# Designing a minibinder against a Paenibacillaceae protein-glutamate methylesterase

Target sequence: MSGLPANLNGSLVIVQHMPAGFTRSLAQRLDSLCAISVMEAEDNQPLRKGCAYIAPGNYHMEVCQKRDGTFYLSLNQKELRAGHRPSVDVLFESISRLSYSAKHAIIMTGMGSDGTAGIKAMKETGIQTVIAEDESTCIVFGMPRAAIQAGVVDKVVPLHEISDQLVRCLNC

Starting binder: SSEALRSLFLKLALIAQFALRRRGRPPPPYRFAERRVPPAEVEELEDWFDEYAPDEPVEVGYPLFLFP

Backbone model:
């Protein structure tokens, strides 16, 4: 932990298209360098404010809700979704099925169109904010481009400005 | 805080840049993320990536979701 308070009023759930074994090391390294607690997700793990959860390589990660209204993560090794496991679409579609909650989605640099179908699903059931990274800061303008072209993005924001935009949305 | 999130997002972008170098693709100008991350941390992340990243190509994507 970097020594700054982890008082983010929310939880981050993250899918990166990375292989098994690497995602554990990635989470540990980010945890050591960042003020936010970062961990590789575990099956049946409850979501806590101030934490970021990275989907393990070779697993799909879904957000589920318990009867008491709290949220937890569920991992599975069901079939690849358009060549990916984890898949953003699998994560986002699970979130679209939650009965309530403030929902904010960000699509950043990446190849292909993973995430666009999931955002469409969330738009149909209710989502407050969809942010796509602006082309000027993208390393690969694929996934943000697909979401923008599908007409499902609310704000297009350069990488270094995304955090301010997100915090503003959380304060509304 | 916004600064904590900015730091995280910038580091994720740096890792994506390192992954693209292994694929031989020309990245966008390095200076967006590098200018905003302390040089010592850039070096630490690069050394870590070189040591721990698999040899196979890594696809890059950083979709995020936030619950209040």
């Amino acid at each position: 932990m970097s020594g700054l308070p982890a008082n983010l009023n929310g939880s981050l759930v993250i899918v990166q298209h990375m292989p098994a074994g690497f995602t554990r090391s990635l989470a540990q390294r980010l945890d050591s360098l960042c003020a936010i607690s970062v961990m590789e997700a575990e099956d049946n793990q409850p979501l806590r404010k101030g934490c970021a959860y990275i989907a393990p390589g070779n697993y799909h990660m879904e957000v589920c809700q318990k009867r008491d209204g709290t949220f937890y993560l569920s991992l599975n090794q069901k079939e690849l979704r358009a060549g990916h496991r984890p898949s953003v679409d699998v994560l986002f579609e699970s979130i679209s099925r939650l009965s309530y909650s403030a929902k904010h989605a960000i699509i950043m640099t990446g190849m292909g169109s993973d995430g666009t179908a999931g955002i469409k699903a969330m738009k149909e059931t209710g989502i407050q904010t969809v942010i796509a990274e602006d082309e000027s800061t993208c390393i690969v303008f694929g996934m943000p481009r697909a979401a923008i072209q599908a007409g499902v993005v609310d704000k297009v924001v350069p990488l270094h400005e995304i955090s301010d935009q997100l915090v503003r949305c959380l304060n509304c | 805080s916004s600064e904590a999130l900015r730091s995280l997002f910038l580091k994720l972008a740096l890792i994506a840049q390192f992954a693209l170098r292994r694929r031989g693709r020309p990245p966008p100008p390095y200076r967006f993320a590098e200018r905003r991350v302390p040089p010592a941390e850039v070096e630490e992340l690069e050394d870590w990536f070189d040591e721990y990243a698999p040899d196979e190509p890594v696809e890059v994507g950083y979709p995020l979701f936030l619950f209040p």

Every structure and binding outcome here is computed, with no experimental measurement behind it.

## Trial 1

Q: Could F9Y, A16D and P68A give the binder a tighter predicted hold on the target?

A: No, a looser one, so the starting binder remains the template, our best design so far. On helix 1, Y9 keeps its contacts with target I106, I162 and S163, and D16 hydrogen-bonds to target Q16. At the strand's end, A68 only grazes target A102, and binder V60 loses its backbone bond to target M111. Placing polar groups beside isoleucines may be costly.

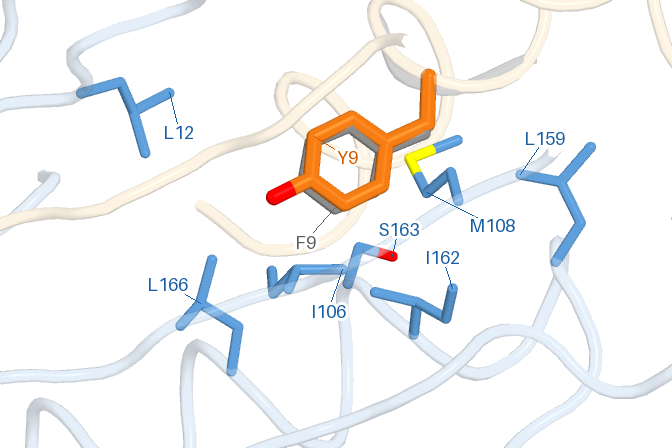
F9Y near target I106, I162 and S163, with the old side chain gray, the new one orange and target residues blue. Dashes in these pictures mark polar contacts in a single prediction; a bond that most other predictions lack is treated as absent in the text.

## Trial 2

Q: Is complex formation predicted to be favoured or disfavoured by L12F, P28Y and E44L?

A: Neither, and the template stays. The larger F12 reaches target I14, Q16 and L30, but loop residue Y28 leaves target I139, and L44 cannot keep the salt bridge to target R29. Gains and losses may cancel.

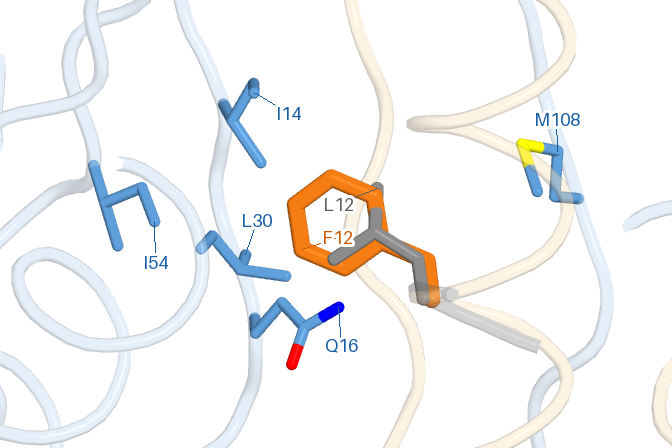
L12F beside target I14, Q16 and L30.

## Trial 3

Q: Do L5A and Y52I make this a weaker binder in the model?

A: Yes, weaker, and both are dropped. L5 on helix 1 rests against target L8 and I36, and alanine is too short to keep that packing. I52 gains contact with target F22, but binder W48 loses its hydrogen bond to target S25. Lost hydrophobic burial is a plausible cause.

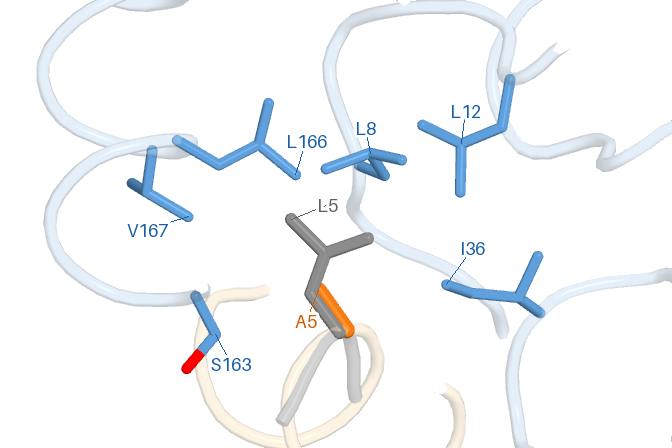
L5A near target L8, I36 and L166.

## Trial 4

Q: Do R6Y and L66Y strengthen predicted binding?

A: No, it stays about the same, as does the template. Y66 keeps the strand leucine's contacts and adds hydrogen bonds to the backbone of target N9 and G10. Y6 lies against target H160 but forfeits the salt bridge to target D164, perhaps offsetting that gain.

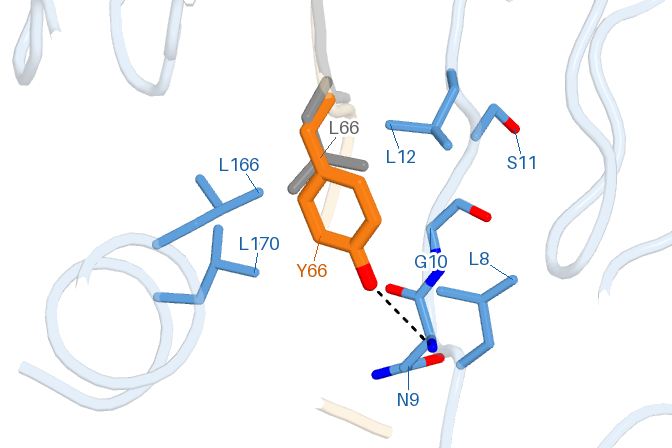
L66Y among target L8, N9, G10 and L170.

## Trial 5

Q: Could A16M and F65Y tighten the modelled hold?

A: No, the hold is similar, and neither is kept. M16 reaches target I139. Y65 retains only target H104, losing the backbone bond to target V13 and packing that includes target F92 and I95. The contacts don't explain why this costs so little.

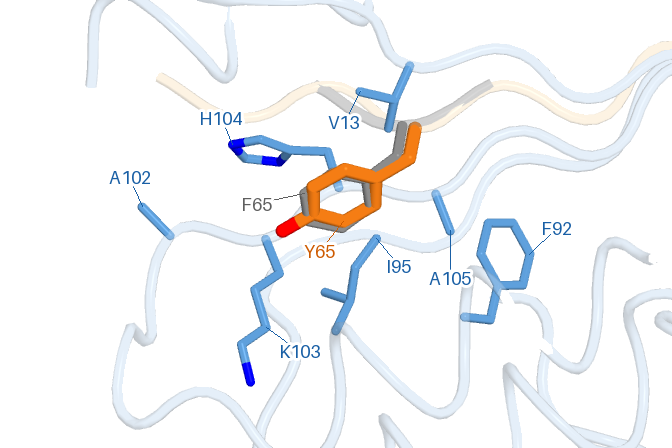
F65Y with target V13, F92, I95 and H104.

## Trial 6

Q: Do F32N and E56Y favour or disfavour the predicted complex?

A: Neither, so the template stands. On helix 2, N32 still touches target T137 and adds a hydrogen bond to target H160, while loop residue Y56 settles against target P19. These spots appear tolerant of different chemistries.

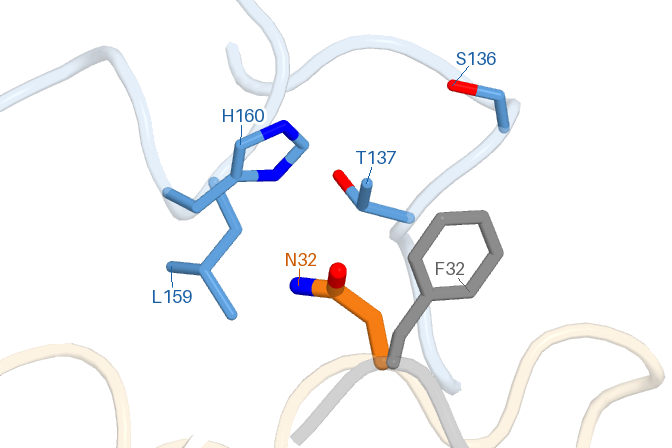
F32N near target T137 and H160.

## Trial 7

Q: Are Y62V and P68R expected to make this a weaker binder?

A: No, a stronger one, which becomes the template. V62 trades tyrosine's contact with target Q16 for packing on target M108 and T109, and adds a backbone bond to M108. R68 bonds to the backbone of target A102 and L170. Valine suits strands, and arginine supplies the backbone NH that proline lacks, so either may help secure the strand.

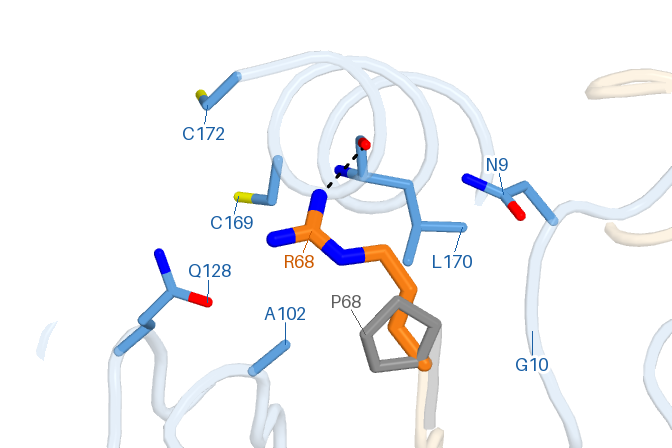
P68R near target N9, A102 and L170.

## Trial 8

Q: Do S7R and F67L strengthen binding in the prediction?

A: No, it is about level, and the template is unchanged. Position 7 has no lasting target contact either way. L67 loses the backbone bond to target S11 and the ring's packing on target L47, F71 and L98, which suggests that the ring is dispensable.

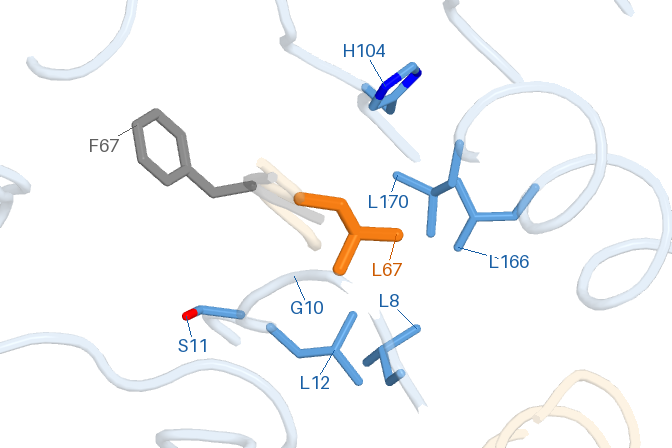
F67L near target G10, S11 and L12.

## Trial 9

Q: Could Y30V, E41L and F49V give a tighter computed hold?

A: No, a far looser one, and all are discarded. V30 largely withdraws from target T137, and V49 no longer reaches target F22. L41 picks up target L33, but binder L45 loses both L33 and R29 of the target. Shrinking two aromatics probably removes useful packing and may unseat helix 3.

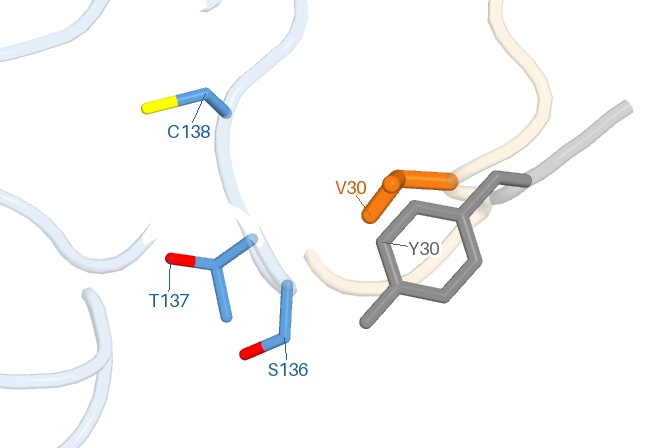
Y30V beside target S136 and T137.

## Trial 10

Q: Is the modelled complex favoured or disfavoured by L10V, A53G and E59V?

A: Disfavoured, so the template stays. V10 still meets target L159, but G53 nearly loses target F22. V59 moves onto target H84 and M111, giving up a backbone bond to target H17. Lost contacts and a more flexible glycine loop could both contribute.

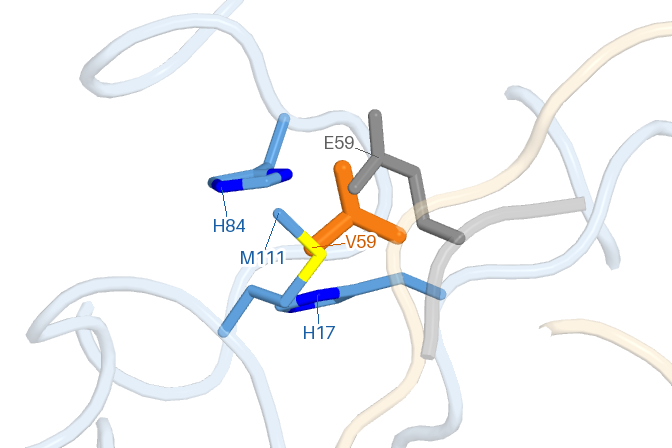
E59V with target H17, H84 and M111.

## Trial 11

Q: Do L5M, L8E and L64M make this a weaker predicted binder?

A: Yes, far weaker, and none is kept. The model cannot place this binder reliably, so its new contacts are unknown. In the template, binder L5 meets target L8, L12 and I36, binder L8 meets target L30 and C34, and binder L64 meets target I14 and M108. Putting glutamate's charge on a hydrophobic surface is a likely suspect, though untested alone.

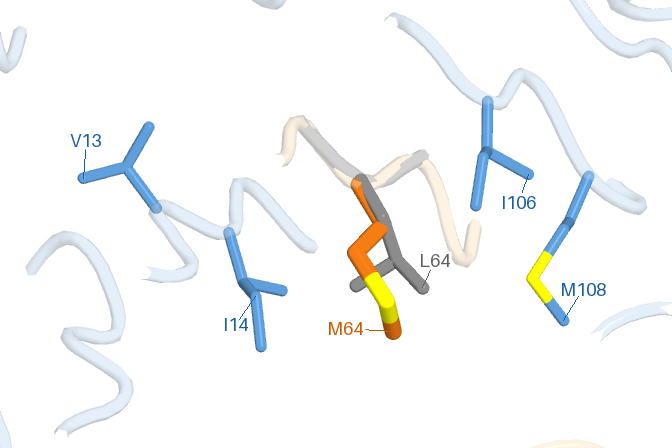
L64M near target I14, I106 and M108.

## Trial 12

Q: Do P63A and F65A strengthen computed binding?

A: Yes, they do, and this is the new template. Both alanines keep their backbone bonds, to target V15 and V13 respectively. A63 contacts target V88 and I107, while A65 retains only target F92 of the ring's many neighbours. Removing proline and bulk may let the strand sit more comfortably, despite less side-chain packing.

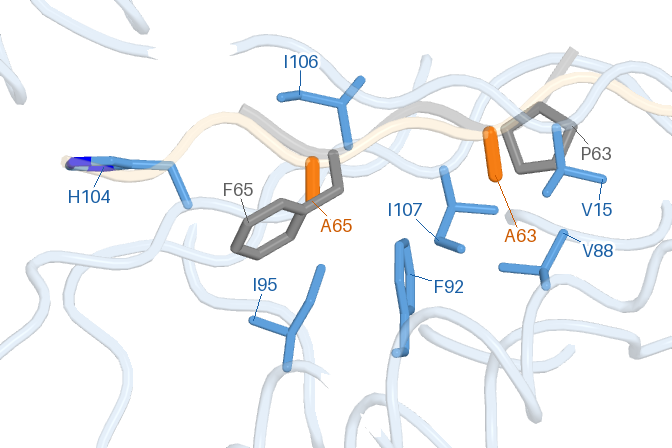
P63A and F65A near target V15, V88, F92 and I107.

## Trial 13

Q: Could F32S and E59L tighten the predicted hold?

A: No, it remains similar, and both are left behind. S32 gives up target T137, L159 and H160, and L59 loses the hydrogen bond to target H84. Those contacts seem to contribute little.

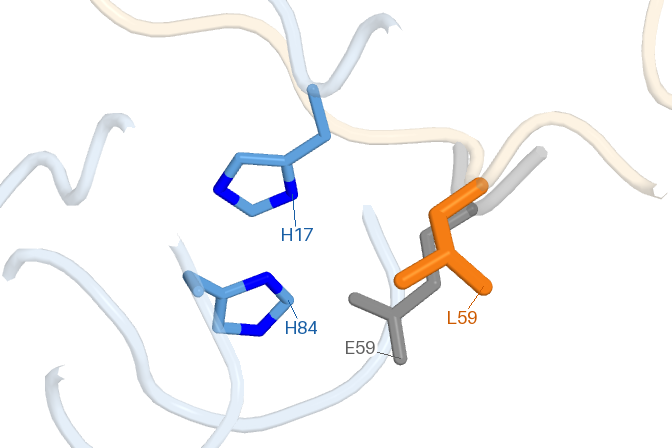
E59L beside target H17 and H84.

## Trial 14

Q: Is complex formation expected to be favoured or disfavoured by A13R, V37L and F67L?

A: Favoured, and all three enter the template. From helix 1, R13 reaches target I139 and hydrogen-bonds to the backbone of target T137. L37 stays off the interface. L67 here keeps its backbone bond to target S11 and packs against target V63, I95 and K103. R13 is a plausible contributor, but no mutation is isolated, and the template has changed since F67L appeared in trial 8.

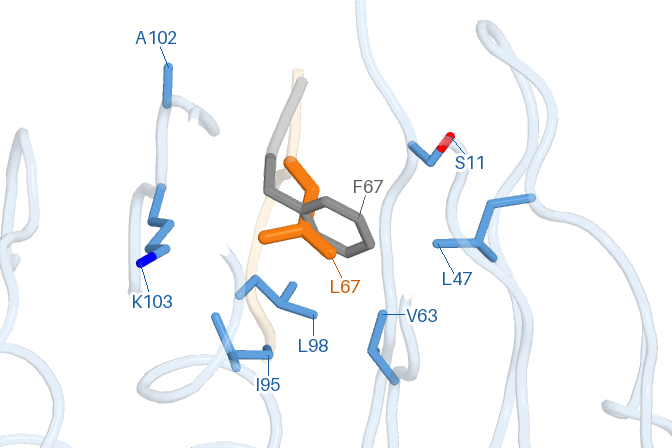
F67L among target S11, V63, I95 and K103.

## Trial 15

Q: Do S2R and Y30H make the binder weaker in the model?

A: No, binding is essentially unchanged, and so is the template. R2 replaces serine's hydrogen bonds to target S163 and D164 with a salt bridge to D164, apparently an even trade. Loop position 30 only brushes target S136 and T137 with either residue.

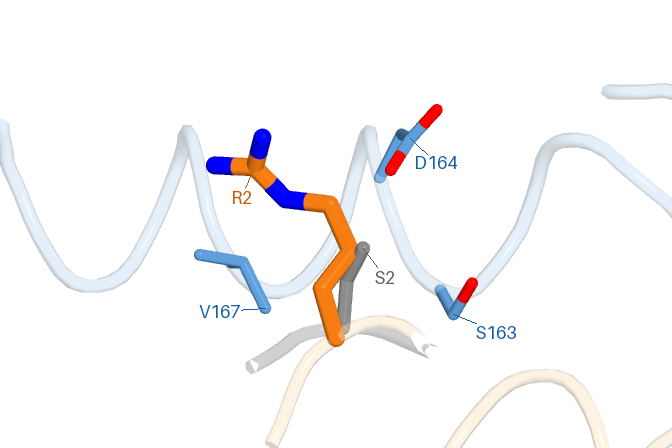
S2R near target S163, D164 and V167.

## Trial 16

Q: Do F9L, L45F and L64I strengthen predicted binding?

A: No, it weakens, and they are dropped. L9 keeps target I162 but loses target I106, S163 and L166. F45 adds target L26 and L30, while I64 shifts its packing from target I106 to target L12. Leucine may underfill the site at position 9, or F45 may crowd helix 1, since binder I15 loses target L30.

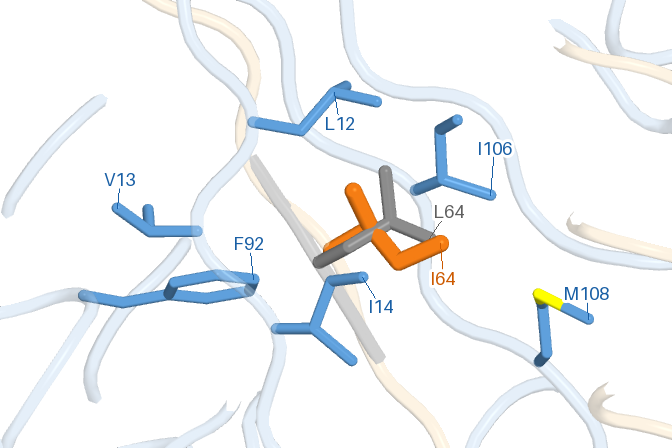
L64I near target L12, I14 and I106.

## Trial 17

Q: Could S7R, R36Y and L66F give a tighter modelled hold?

A: No, a similar one, so the template stands. R7 again finds no steady partner, and Y36 rests on target H160 as arginine did. F66 keeps leucine's contacts and adds target G10. As with tyrosine, a ring seems to fit here without clear benefit.

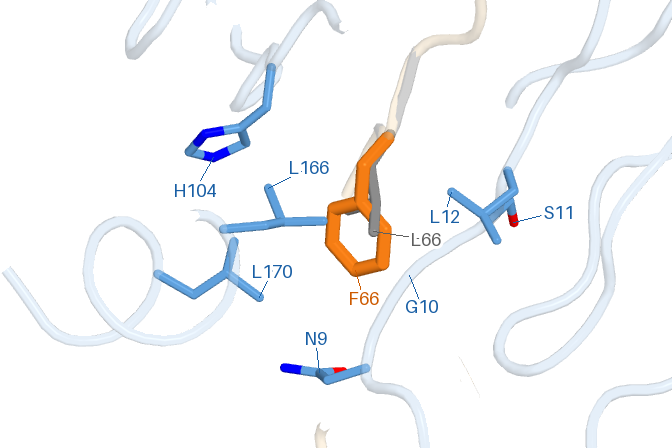
L66F among target G10, L12, L166 and L170.

## Trial 18

Q: Do F9R and E44D favour or disfavour the computed complex?

A: They strongly disfavour it, and neither is kept. R9 hydrogen-bonds to target L159 and S163 but loses target I106 and L166. The shorter D44 loses the salt bridge to target R29. Since E44L also removed that bridge in a neutral trial, the charge among hydrophobic residues at position 9 is the likelier problem.

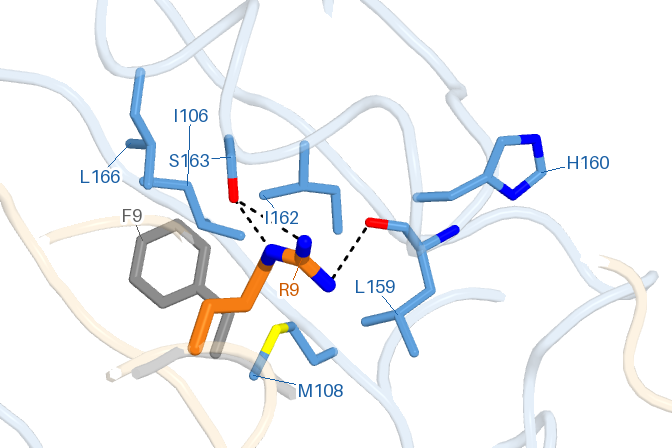
F9R near target I106, L159, S163 and L166.

## Trial 19

Q: Are E59D and A65P predicted to make this a weaker binder?

A: Yes, weaker, so the template stays. D59 keeps target H17 and M111 but loses target H84. P65 packs against target V13 and I95, yet the backbone bond to V13 disappears. Proline has no NH to donate and may also distort the strand; Y65 lost that bond without penalty, so its loss alone may not explain the result.

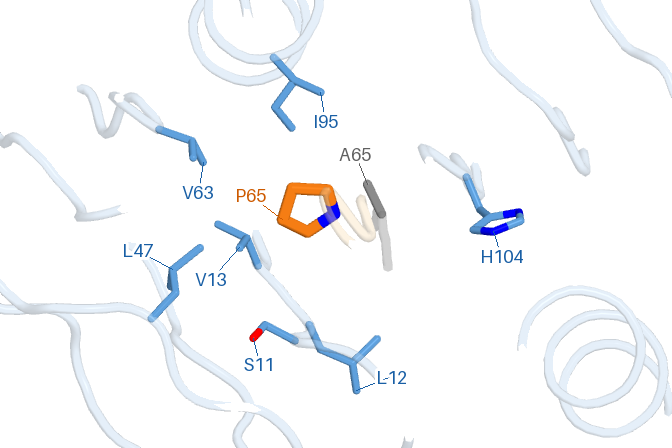
A65P near target V13 and I95, with the old binder laid onto the new pose.

## The final design

The best design comes from trial 14 and carries A13R, V37L, Y62V, P63A, F65A, F67L and P68R. It is predicted to bind far better than the starting binder, with a confidently modelled interface.

Final sequence: SSEALRSLFLKLRLIAQFALRRRGRPPPPYRFAERRLPPAEVEELEDWFDEYAPDEPVEVGVALALLR

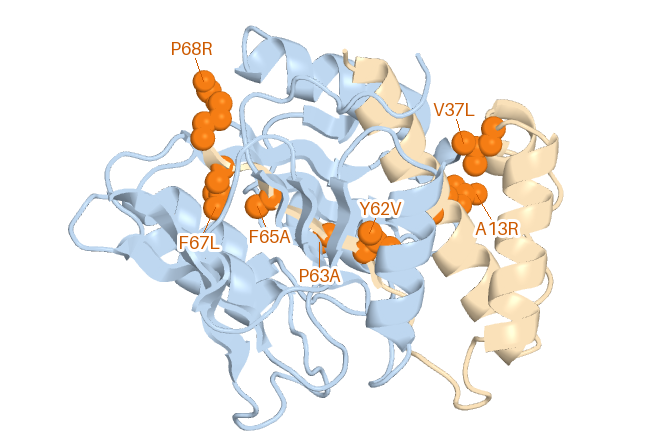
The whole final complex, with the target pale blue, the binder pale orange and side chains that differ from the start as orange spheres.

## What this target wants

The predictions favour a binder whose residues 60 to 68 form backbone hydrogen bonds with the target, including its S11, V13, V15, H104, I106 and M108. The preferred strand has valine at 62, alanine at 63 and 65, leucine at 64, 66 and 67, and arginine at 68. Aromatics are tolerated at 66. Proline is best avoided: both sets of mutations that remove one from this strand improve predicted binding, and the set that adds one worsens it.

On binder helix 1, the models favour hydrophobic L5, L8 and F9, facing target I36, L30 and I162 respectively, with R13 reaching the backbone of target T137. Every trial that alters 5, 8 or 9 fares worse, and those introducing charge there fare far worse. On helix 3 and the following loop, binder L45 meets target R29 and L33, while binder W48, F49 and A53 cover target F22; shrinking 49 or 53 looks unwise. Binder positions 2, 7, 32 and 36 appear forgiving.

Because mutations always come in groups, these preferences are inferences. Overall, the predictions favour a well-paired strand and intact hydrophobic packing over simply adding bulk.